The target was elongation factor P from the Parcubacteria group.

Target sequence: MYSMSDLKVGKIITHENAPYQIVKAEHSKQARSAAVLRTKMRNLITGQMLEQTFQSGDTAQEADLENIQVNFLYKDAANFVFMNNETYDQFELSAQAVGDDWRYIKEGEDVVVMFFEGKPVSLALPPKVDLKVTEAPPGVKGDSATNATKKVKLETGYEVDVPLFIKEGNMVRVNTESGEYVERVN

Starting binder sequence: QEEKEKKKKEFDKILKKIFQKVFNTYRKLMSLPFSEEIKESIHRIYIAIVKQLNKIREKFYKKLQ

Folding the sequences together gives this model.
Amino acid sequence: MYSMSDLKVGKIITHENAPYQIVKAEHSKQARSAAVLRTKMRNLITGQMLEQTFQSGDTAQEADLENIQVNFLYKDAANFVFMNNETYDQFELSAQAVGDDWRYIKEGEDVVVMFFEGKPVSLALPPKVDLKVTEAPPGVKGDSATNATKKVKLETGYEVDVPLFIKEGNMVRVNTESGEYVERVN
Amino acid sequence: QEEKEKKKKEFDKILKKIFQKVFNTYRKLMSLPFSEEIKESIHRIYIAIVKQLNKIREKFYKKLQ
């Protein structure tokens, strides 16, 4: 059970029998009234946004979530397909539910999927992942040597800026929160 | 139609067993000390098999409709 002061960006609550993640939270206080918390929350099942205002003394139910390791099988134009490693049941996440996380998952690799009441709602990524560079242009020096980076394509299709010494076939570490290159692994 | 639902459930059971065997075999092969080149080939074969099995499932479901 969360109090108003516990409701920060990233928290997931149960609201009207659905999991909502707080994406924005702003405190507001009027001269003679108790403080209120104005939030924007995303329904993790439908993707719809909801604006919710909480008053002092209000509580919210913490969402009961389960993280399950599953195998990422493949994606098509609209859906990402996974398989539970223990039951072998297949399920999908929509491209909307995956969002930018497509950048960091490889077909055939185990990933963590967050479930709410038996329904898959989102990926739960580690803070960093290692990915192979599949396309890298030659480095261009001379024009911007002090800030020289180049854009490469990773095995997931994600394009990221890396130092000029990175070559096709290298493994690079990427931060899954920022999307930025961290270091060469090999 | 109740008969179509029975056929669908039976097919799903068979397919689930096939996916289980494919996945477990893939895991066993990837645990062996193969080179990265061989592991990449095993991975590609695994994904190709999974995609084909899903295509078969989709065709079977269309026939039941």
């Amino acid at each position: 059970m969360y109090s108003m002061s516990d409701l920060k960006v990233g928290k997931i609550i149960t609201h009207e029998n659905a999991p909502y993640q707080i994406v924005k939270a702003e405190h507001s206080k009027q001269a003679r009234s108790a403080a209120v918390l104005r939030t924007k929350m995303r329904n993790l099942i439908t993707g719809q946004m909801l604006e919710q205002t909480f008053q002092s003394g209000d509580t919210a139910q913490e969402a009961d979530l389960e993280n399950i390791q599953v195998n990422f099988l493949y994606k098509d134009a609209a859906n990402f397909v996974f398989m539970n490693n223990e039951t072998y049941d297949q399920f999908e996440l929509s491209a909307q539910a995956v969002g930018d996380d497509w950048r960091y998952i490889k077909e055939g690799e185990d990933v963590v999927v967050m479930f709410f009441e038996g329904k898959p709602v989102s990926l739960a990524l580690p803070p960093k992942v290692d990915l192979k560079v599949t396309e890298a242009p030659p480095g261009v020096k001379g024009d911007s040597a002090t800030n020289a980076t180049k854009k490469v394509k990773l095995e997931t299709g994600y394009e990221v800026d890396v130092p000029l010494f990175i070559k096709e076939g290298n493994m690079v570490r990427v931060n899954t929160e920022s999307g930025e290159y961290v270091e060469r692994v090999n | 139609q109740e008969e179509k639902e029975k056929k669908k459930k039976e097919f799903d059971k068979i397919l689930k067993k096939i996916f289980q065997k494919v996945f477990n075999t893939y895991r066993k092969l990837m645990s062996l000390p193969f080179s990265e080149e061989i592991k990449e080939s095993i991975h590609r074969i695994y994904i190709a098999i999974v995609k084909q099995l899903n295509k078969i499932r989709e065709k079977f479901y269309k026939k039941l409709q």

All structures and binding changes described here were computational predictions rather than measurements.

## Trial 1: R27→I

The predicted effect of R27→I on binding was negative. In the parent, R27 on the binder's first helix formed a salt bridge with target D110. The variant could not be placed reliably on the target. Isoleucine cannot pair with a carboxylate, so loss of the positive charge was a plausible cause. The starting design remained the parent.

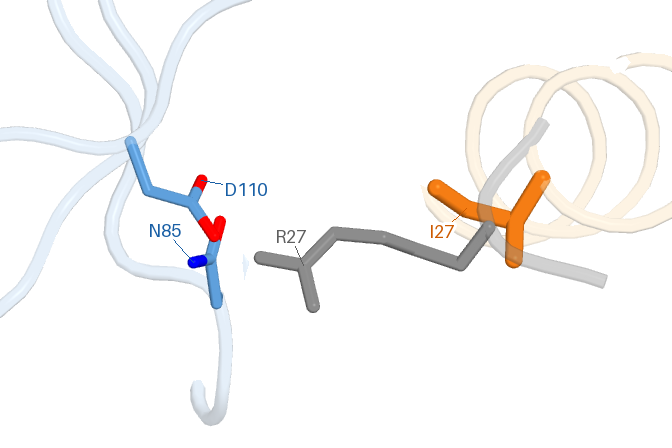
R27→I near target N85 and D110, with the old side chain in gray, the new one in orange and target residues in blue. Only one of the repeated predictions is pictured each time, with dashes for its possible hydrogen bonds; a bond that most other predictions lack is treated as absent in the text.

## Trial 2: Q20→F

Q20→F reduced predicted binding. Binder Q20, on the first helix, had rested against target Y88. Although phenylalanine can stack with tyrosine, the variant yielded no dependable complex, perhaps because a rigid ring fitted here less easily than a flexible chain. Q20 was retained.

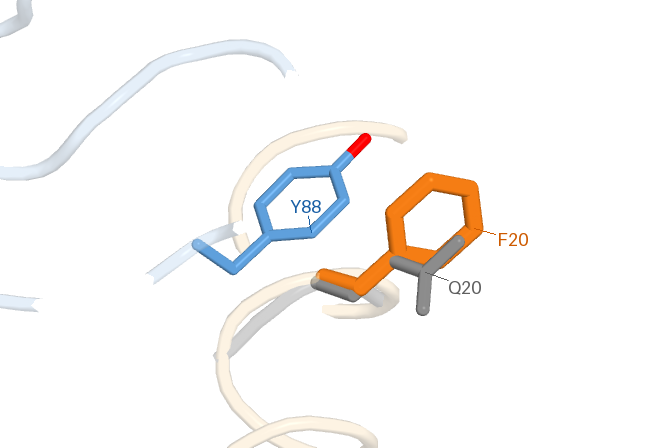
Q20→F beside target Y88, with the variant laid onto the parent's pose.

## Trial 3: Y46→R

For Y46→R, the model indicated improved binding. On the second helix, Y46 had hydrogen-bonded to target N71 and touched G108; arginine kept only the hydrogen bond. Binder H43 gained a hydrogen bond and packing with target E107, and I47 reached L73, while K16 and F19 lost packing on the first helix. The benefit may have come from this resettling of the interface. The variant became the parent.

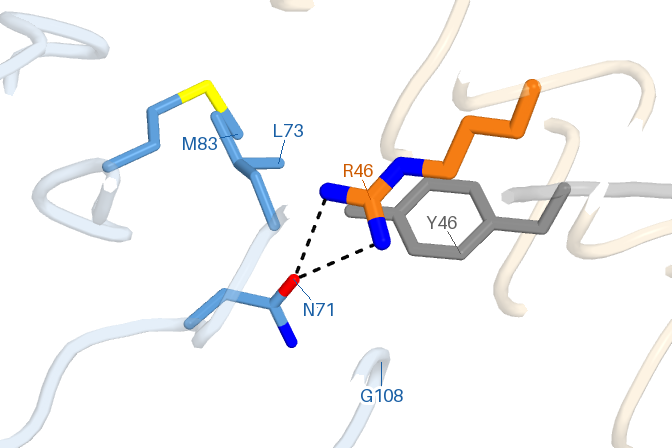
Y46→R among target N71, L73, M83 and G108.

## Trial 4: H43→Y

The computed effect of H43→Y was strongly negative. H43, on the second helix, had lain against target E107 and hydrogen-bonded to it. No reliable pose emerged with tyrosine, suggesting that the larger ring was poorly accommodated in this parent. The substitution was dropped.

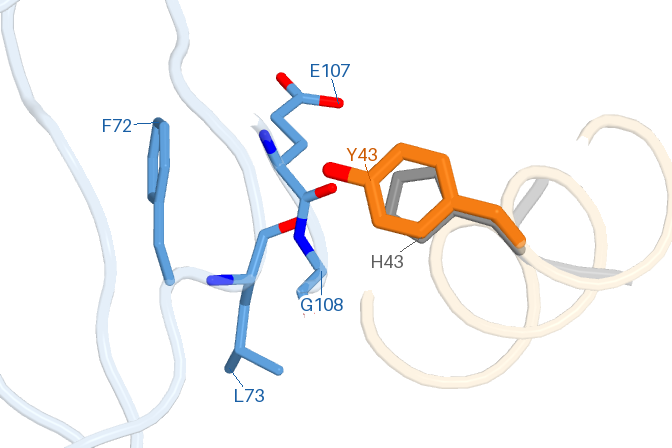
H43→Y near target F72, L73, E107 and G108, with the variant laid onto the parent's pose.

## Trial 5: K51→E

K51→E sharply lowered predicted binding. The second-helix lysine had lain against target Y74, whereas the variant's placement was uncertain. A long, positively charged side chain suits an aromatic ring, and the shorter, negative glutamate probably could not substitute. K51 was retained.

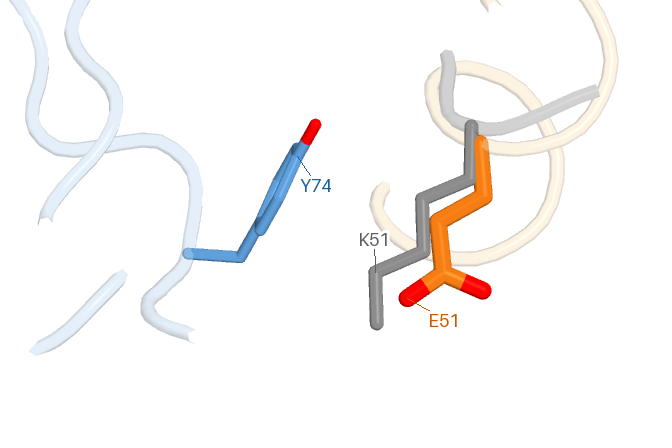
K51→E beside target Y74, with the variant laid onto the parent's pose.

## Trial 6: E36→D

Modelling of E36→D gave improved binding. E36, early in the second helix, had no consistent target contact, but the shorter aspartate formed a salt bridge with target K132. Binder H43 also gained a hydrogen bond to the L73 backbone, and F19 replaced F23 against target M83. The gain could therefore have reflected the wider adjustment rather than the salt bridge itself. D36 was carried forward.

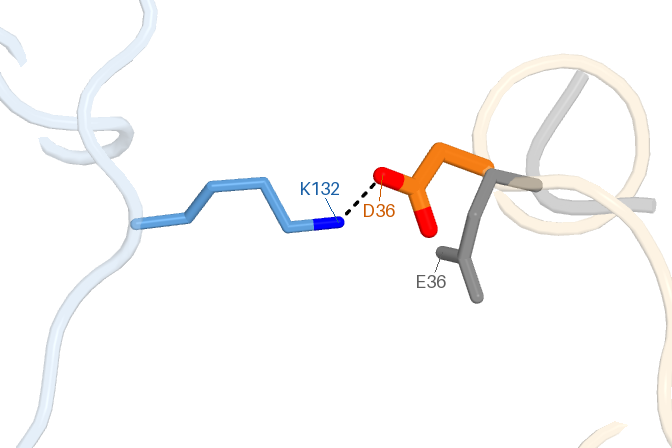
E36→D beside target K132.

## Trial 7: F19→Y + Q20→K + H43→Y

The predicted effect of F19→Y + Q20→K + H43→Y was about neutral. On the first helix, Y19 kept contact with target M83 but lost Y88, while K20 met Y88 as glutamine had. Y43 preserved the hydrogen bond to the L73 backbone and lay against E107 and G108. However, the hydrogen bond to E107 disappeared, as did a salt bridge between binder R44 and E107. Tyrosine was thus tolerated at 43 in this combination, and the parent was unchanged.

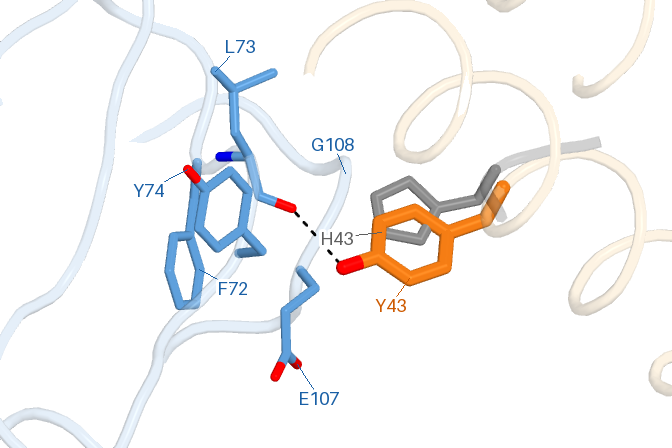
H43→Y among target F72, L73, Y74, E107 and G108.

## Trial 8: N54→Q

N54→Q greatly weakened modelled binding. In the parent, N54 on the second helix hydrogen-bonded to target Q90. Glutamine only grazed Q90, and packing was lost between binder F23 and target Y88 and between binder I47 and target L73. Since both side chains end in an amide, the extra methylene probably misplaced that group. N54 was retained.

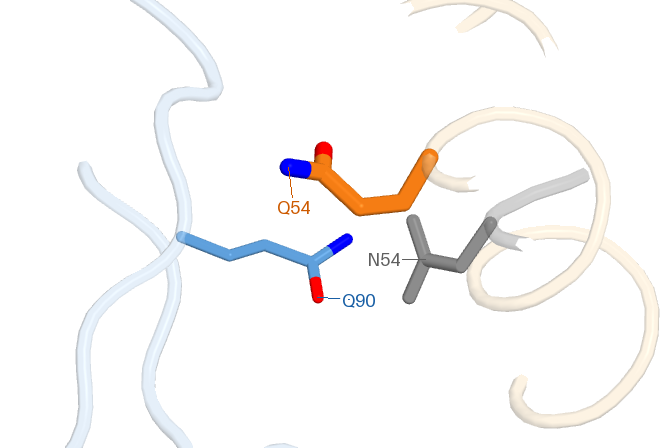
N54→Q beside target Q90.

## Trial 9: H43→Y

For H43→Y alone, now in the D36 parent, the model indicated severely impaired binding. Histidine had hydrogen-bonded to both target E107 and the L73 backbone, and the variant could not be positioned with confidence. The contrast with trial 7 suggested that tyrosine's fit depended on accompanying substitutions. The parent was kept.

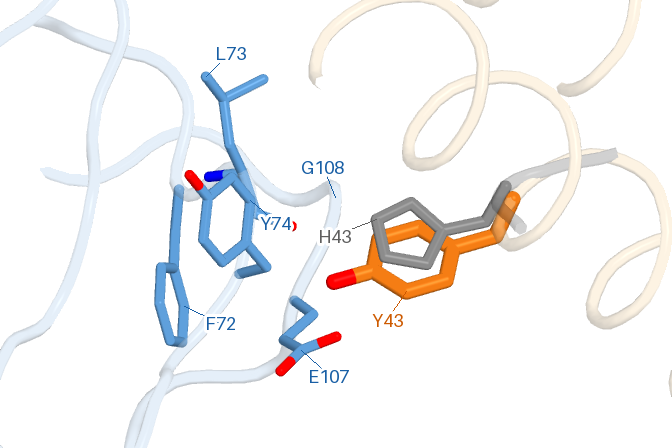
H43→Y near target F72, L73, Y74, E107 and G108, with the variant laid onto the parent's pose.

## Trial 10: K51→Y

The effect of K51→Y on predicted binding was strongly negative. Tyrosine still touched target Y74, and binder N54 gained a hydrogen bond to that residue. However, H43 lost both its hydrogen bonds, F19 moved from target M83 to Q90, and F23 regained M83. The ring may have shifted the binder at the expense of its polar contacts. As in trial 5, removing the flexible, positive side chain was costly, and K51 stayed.

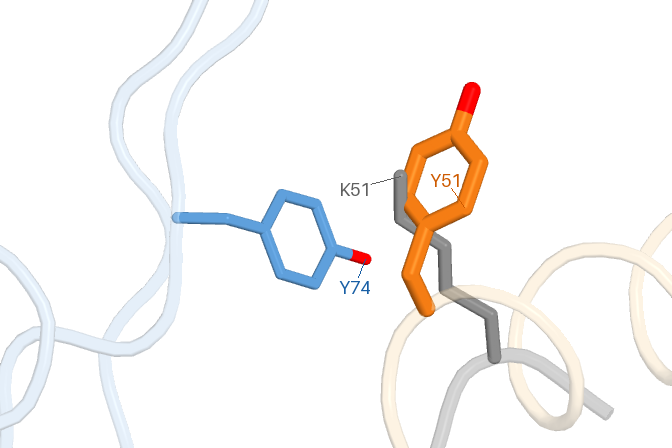
K51→Y beside target Y74.

## Trial 11: R27→K + H43→Y + R46→F

Together, R27→K + H43→Y + R46→F increased predicted binding. K27 maintained the salt bridge with target D110, consistent with a need for positive charge there. Y43 kept the L73 backbone hydrogen bond and lay against E107 and G108, though it no longer hydrogen-bonded to E107. F46 exchanged arginine's hydrogen bond to N71 for nonpolar contact with L73. Binder F23 replaced F19 against M83, and R44 lost its salt bridge with E107.

The aromatic rings at 43 and 46, about a helical turn apart, may have complemented each other around target L73, but no single substitution could be credited. All three were carried forward.

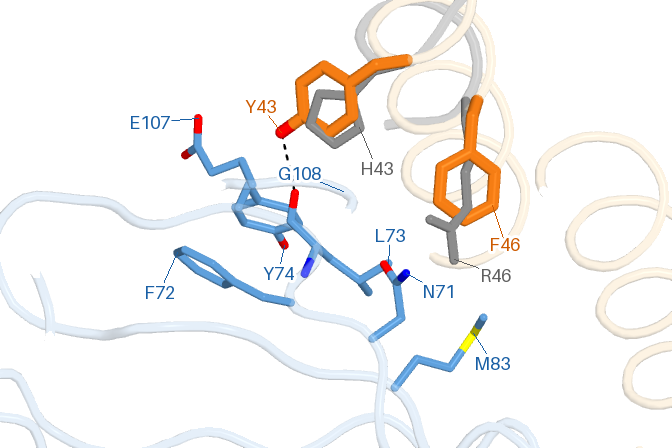
H43→Y and R46→F among target N71, F72, L73, Y74, M83, E107 and G108.

## Trial 12: Q20→V + I47→L + N54→H

The model predicted much poorer binding for Q20→V + I47→L + N54→H. In the parent, Q20 touched target Y88, I47 nestled against L73 and Y74, and N54 hydrogen-bonded to Q90. The variant had no trustworthy placement. Positions 20 and 54 had already proved sensitive, and leucine branches differently from isoleucine, so any of the three could have contributed. None was retained.

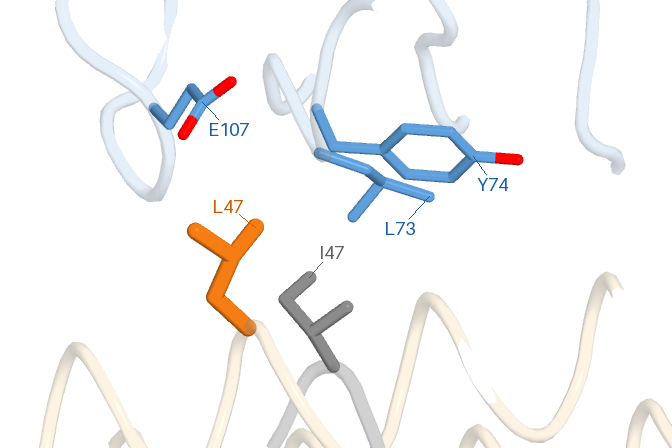
I47→L near target L73, Y74 and E107.

## Trial 13: R57→H

The computed effect of R57→H was essentially neutral. R57, late in the second helix, only brushed target Q90 in this parent, and histidine made no persistent contact. There was apparently little to lose at this position, and the parent was kept.

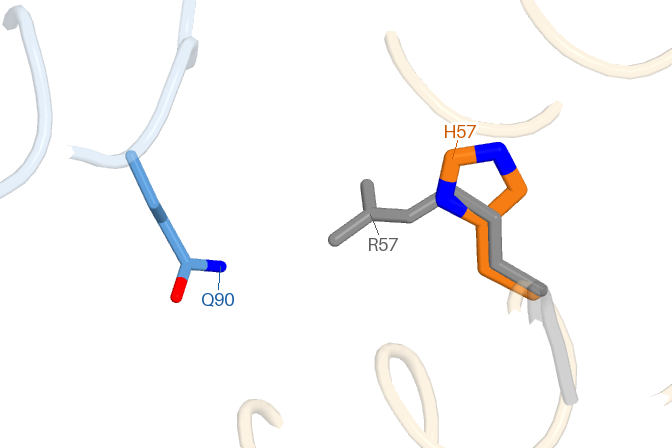
R57→H near target Q90.

## Trial 14: F46→W + V50→Y + K51→R

F46→W + V50→Y + K51→R left predicted binding about as it was. W46 kept contact with target L73, reached M83 and hydrogen-bonded to N71. Whereas V50 had scarcely reached L73 and Q90, Y50 pressed against both and M83, and hydrogen-bonded to the backbones of Y88 and Q90. R51, still long and positive, remained against Y74. Binder R57 gained a salt bridge with D89 and a hydrogen bond to the Y88 backbone, while I47 lost Y74. The contacts did not explain why this richer interface brought no gain. The parent was unchanged.

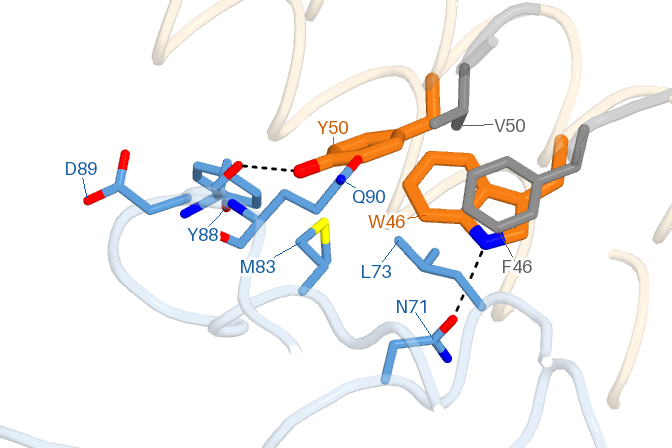
V50→Y and F46→W among target N71, L73, M83, Y88, D89 and Q90.

## Trial 15: D36→G

Modelling of D36→G showed largely unaltered binding. Glycine, which lacks a side chain, gave up the salt bridge with target K132 and made no lasting contact. That bridge therefore seemed dispensable in this parent, and it may not have been the source of the gain in trial 6. D36 was retained.

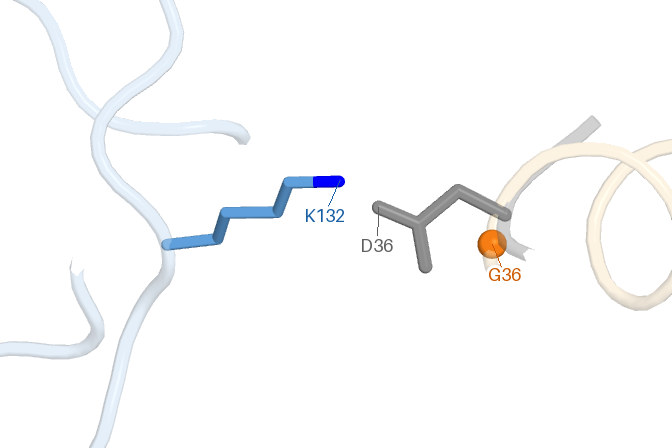
D36→G near target K132.

## Final design and target preferences

The best design was that of trial 11, which differed from the start by R27→K + E36→D + H43→Y + Y46→F. It was predicted to bind far better than the starting design, with a confidently modelled interface.

Final binder sequence: QEEKEKKKKEFDKILKKIFQKVFNTYKKLMSLPFSDEIKESIYRIFIAIVKQLNKIREKFYKKLQ

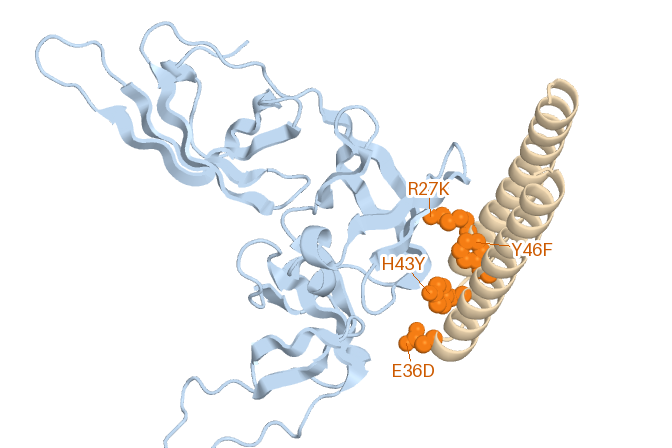
The whole final complex, with the target in pale blue, the binder in pale orange and side chains that differ from the start as orange spheres.

On the binder's first helix, the predictions favored a positive residue at 27 facing target D110 and a flexible, polar residue at 20 beside Y88. K16, F19 and F23 also surrounded target Y88, with F23 extending to N71, M83 and N85, and Y26 hydrogen-bonded to the G108 backbone. None of these four was tested individually.

On the second helix, the predictions favored Y43 and F46, introduced together with K27, against target L73, E107 and G108. I47 covered L73 and Y74. Position 51 suited a long, positive side chain against Y74, and position 54 the short amide of asparagine facing Q90. Positions 36 and 57 appeared permissive in the final design.

The predictions argued against isoleucine at 27, phenylalanine at 20, glutamate or tyrosine at 51, glutamine at 54, and tyrosine introduced alone at 43. Enlarging side chains to add contacts did not necessarily improve predicted binding.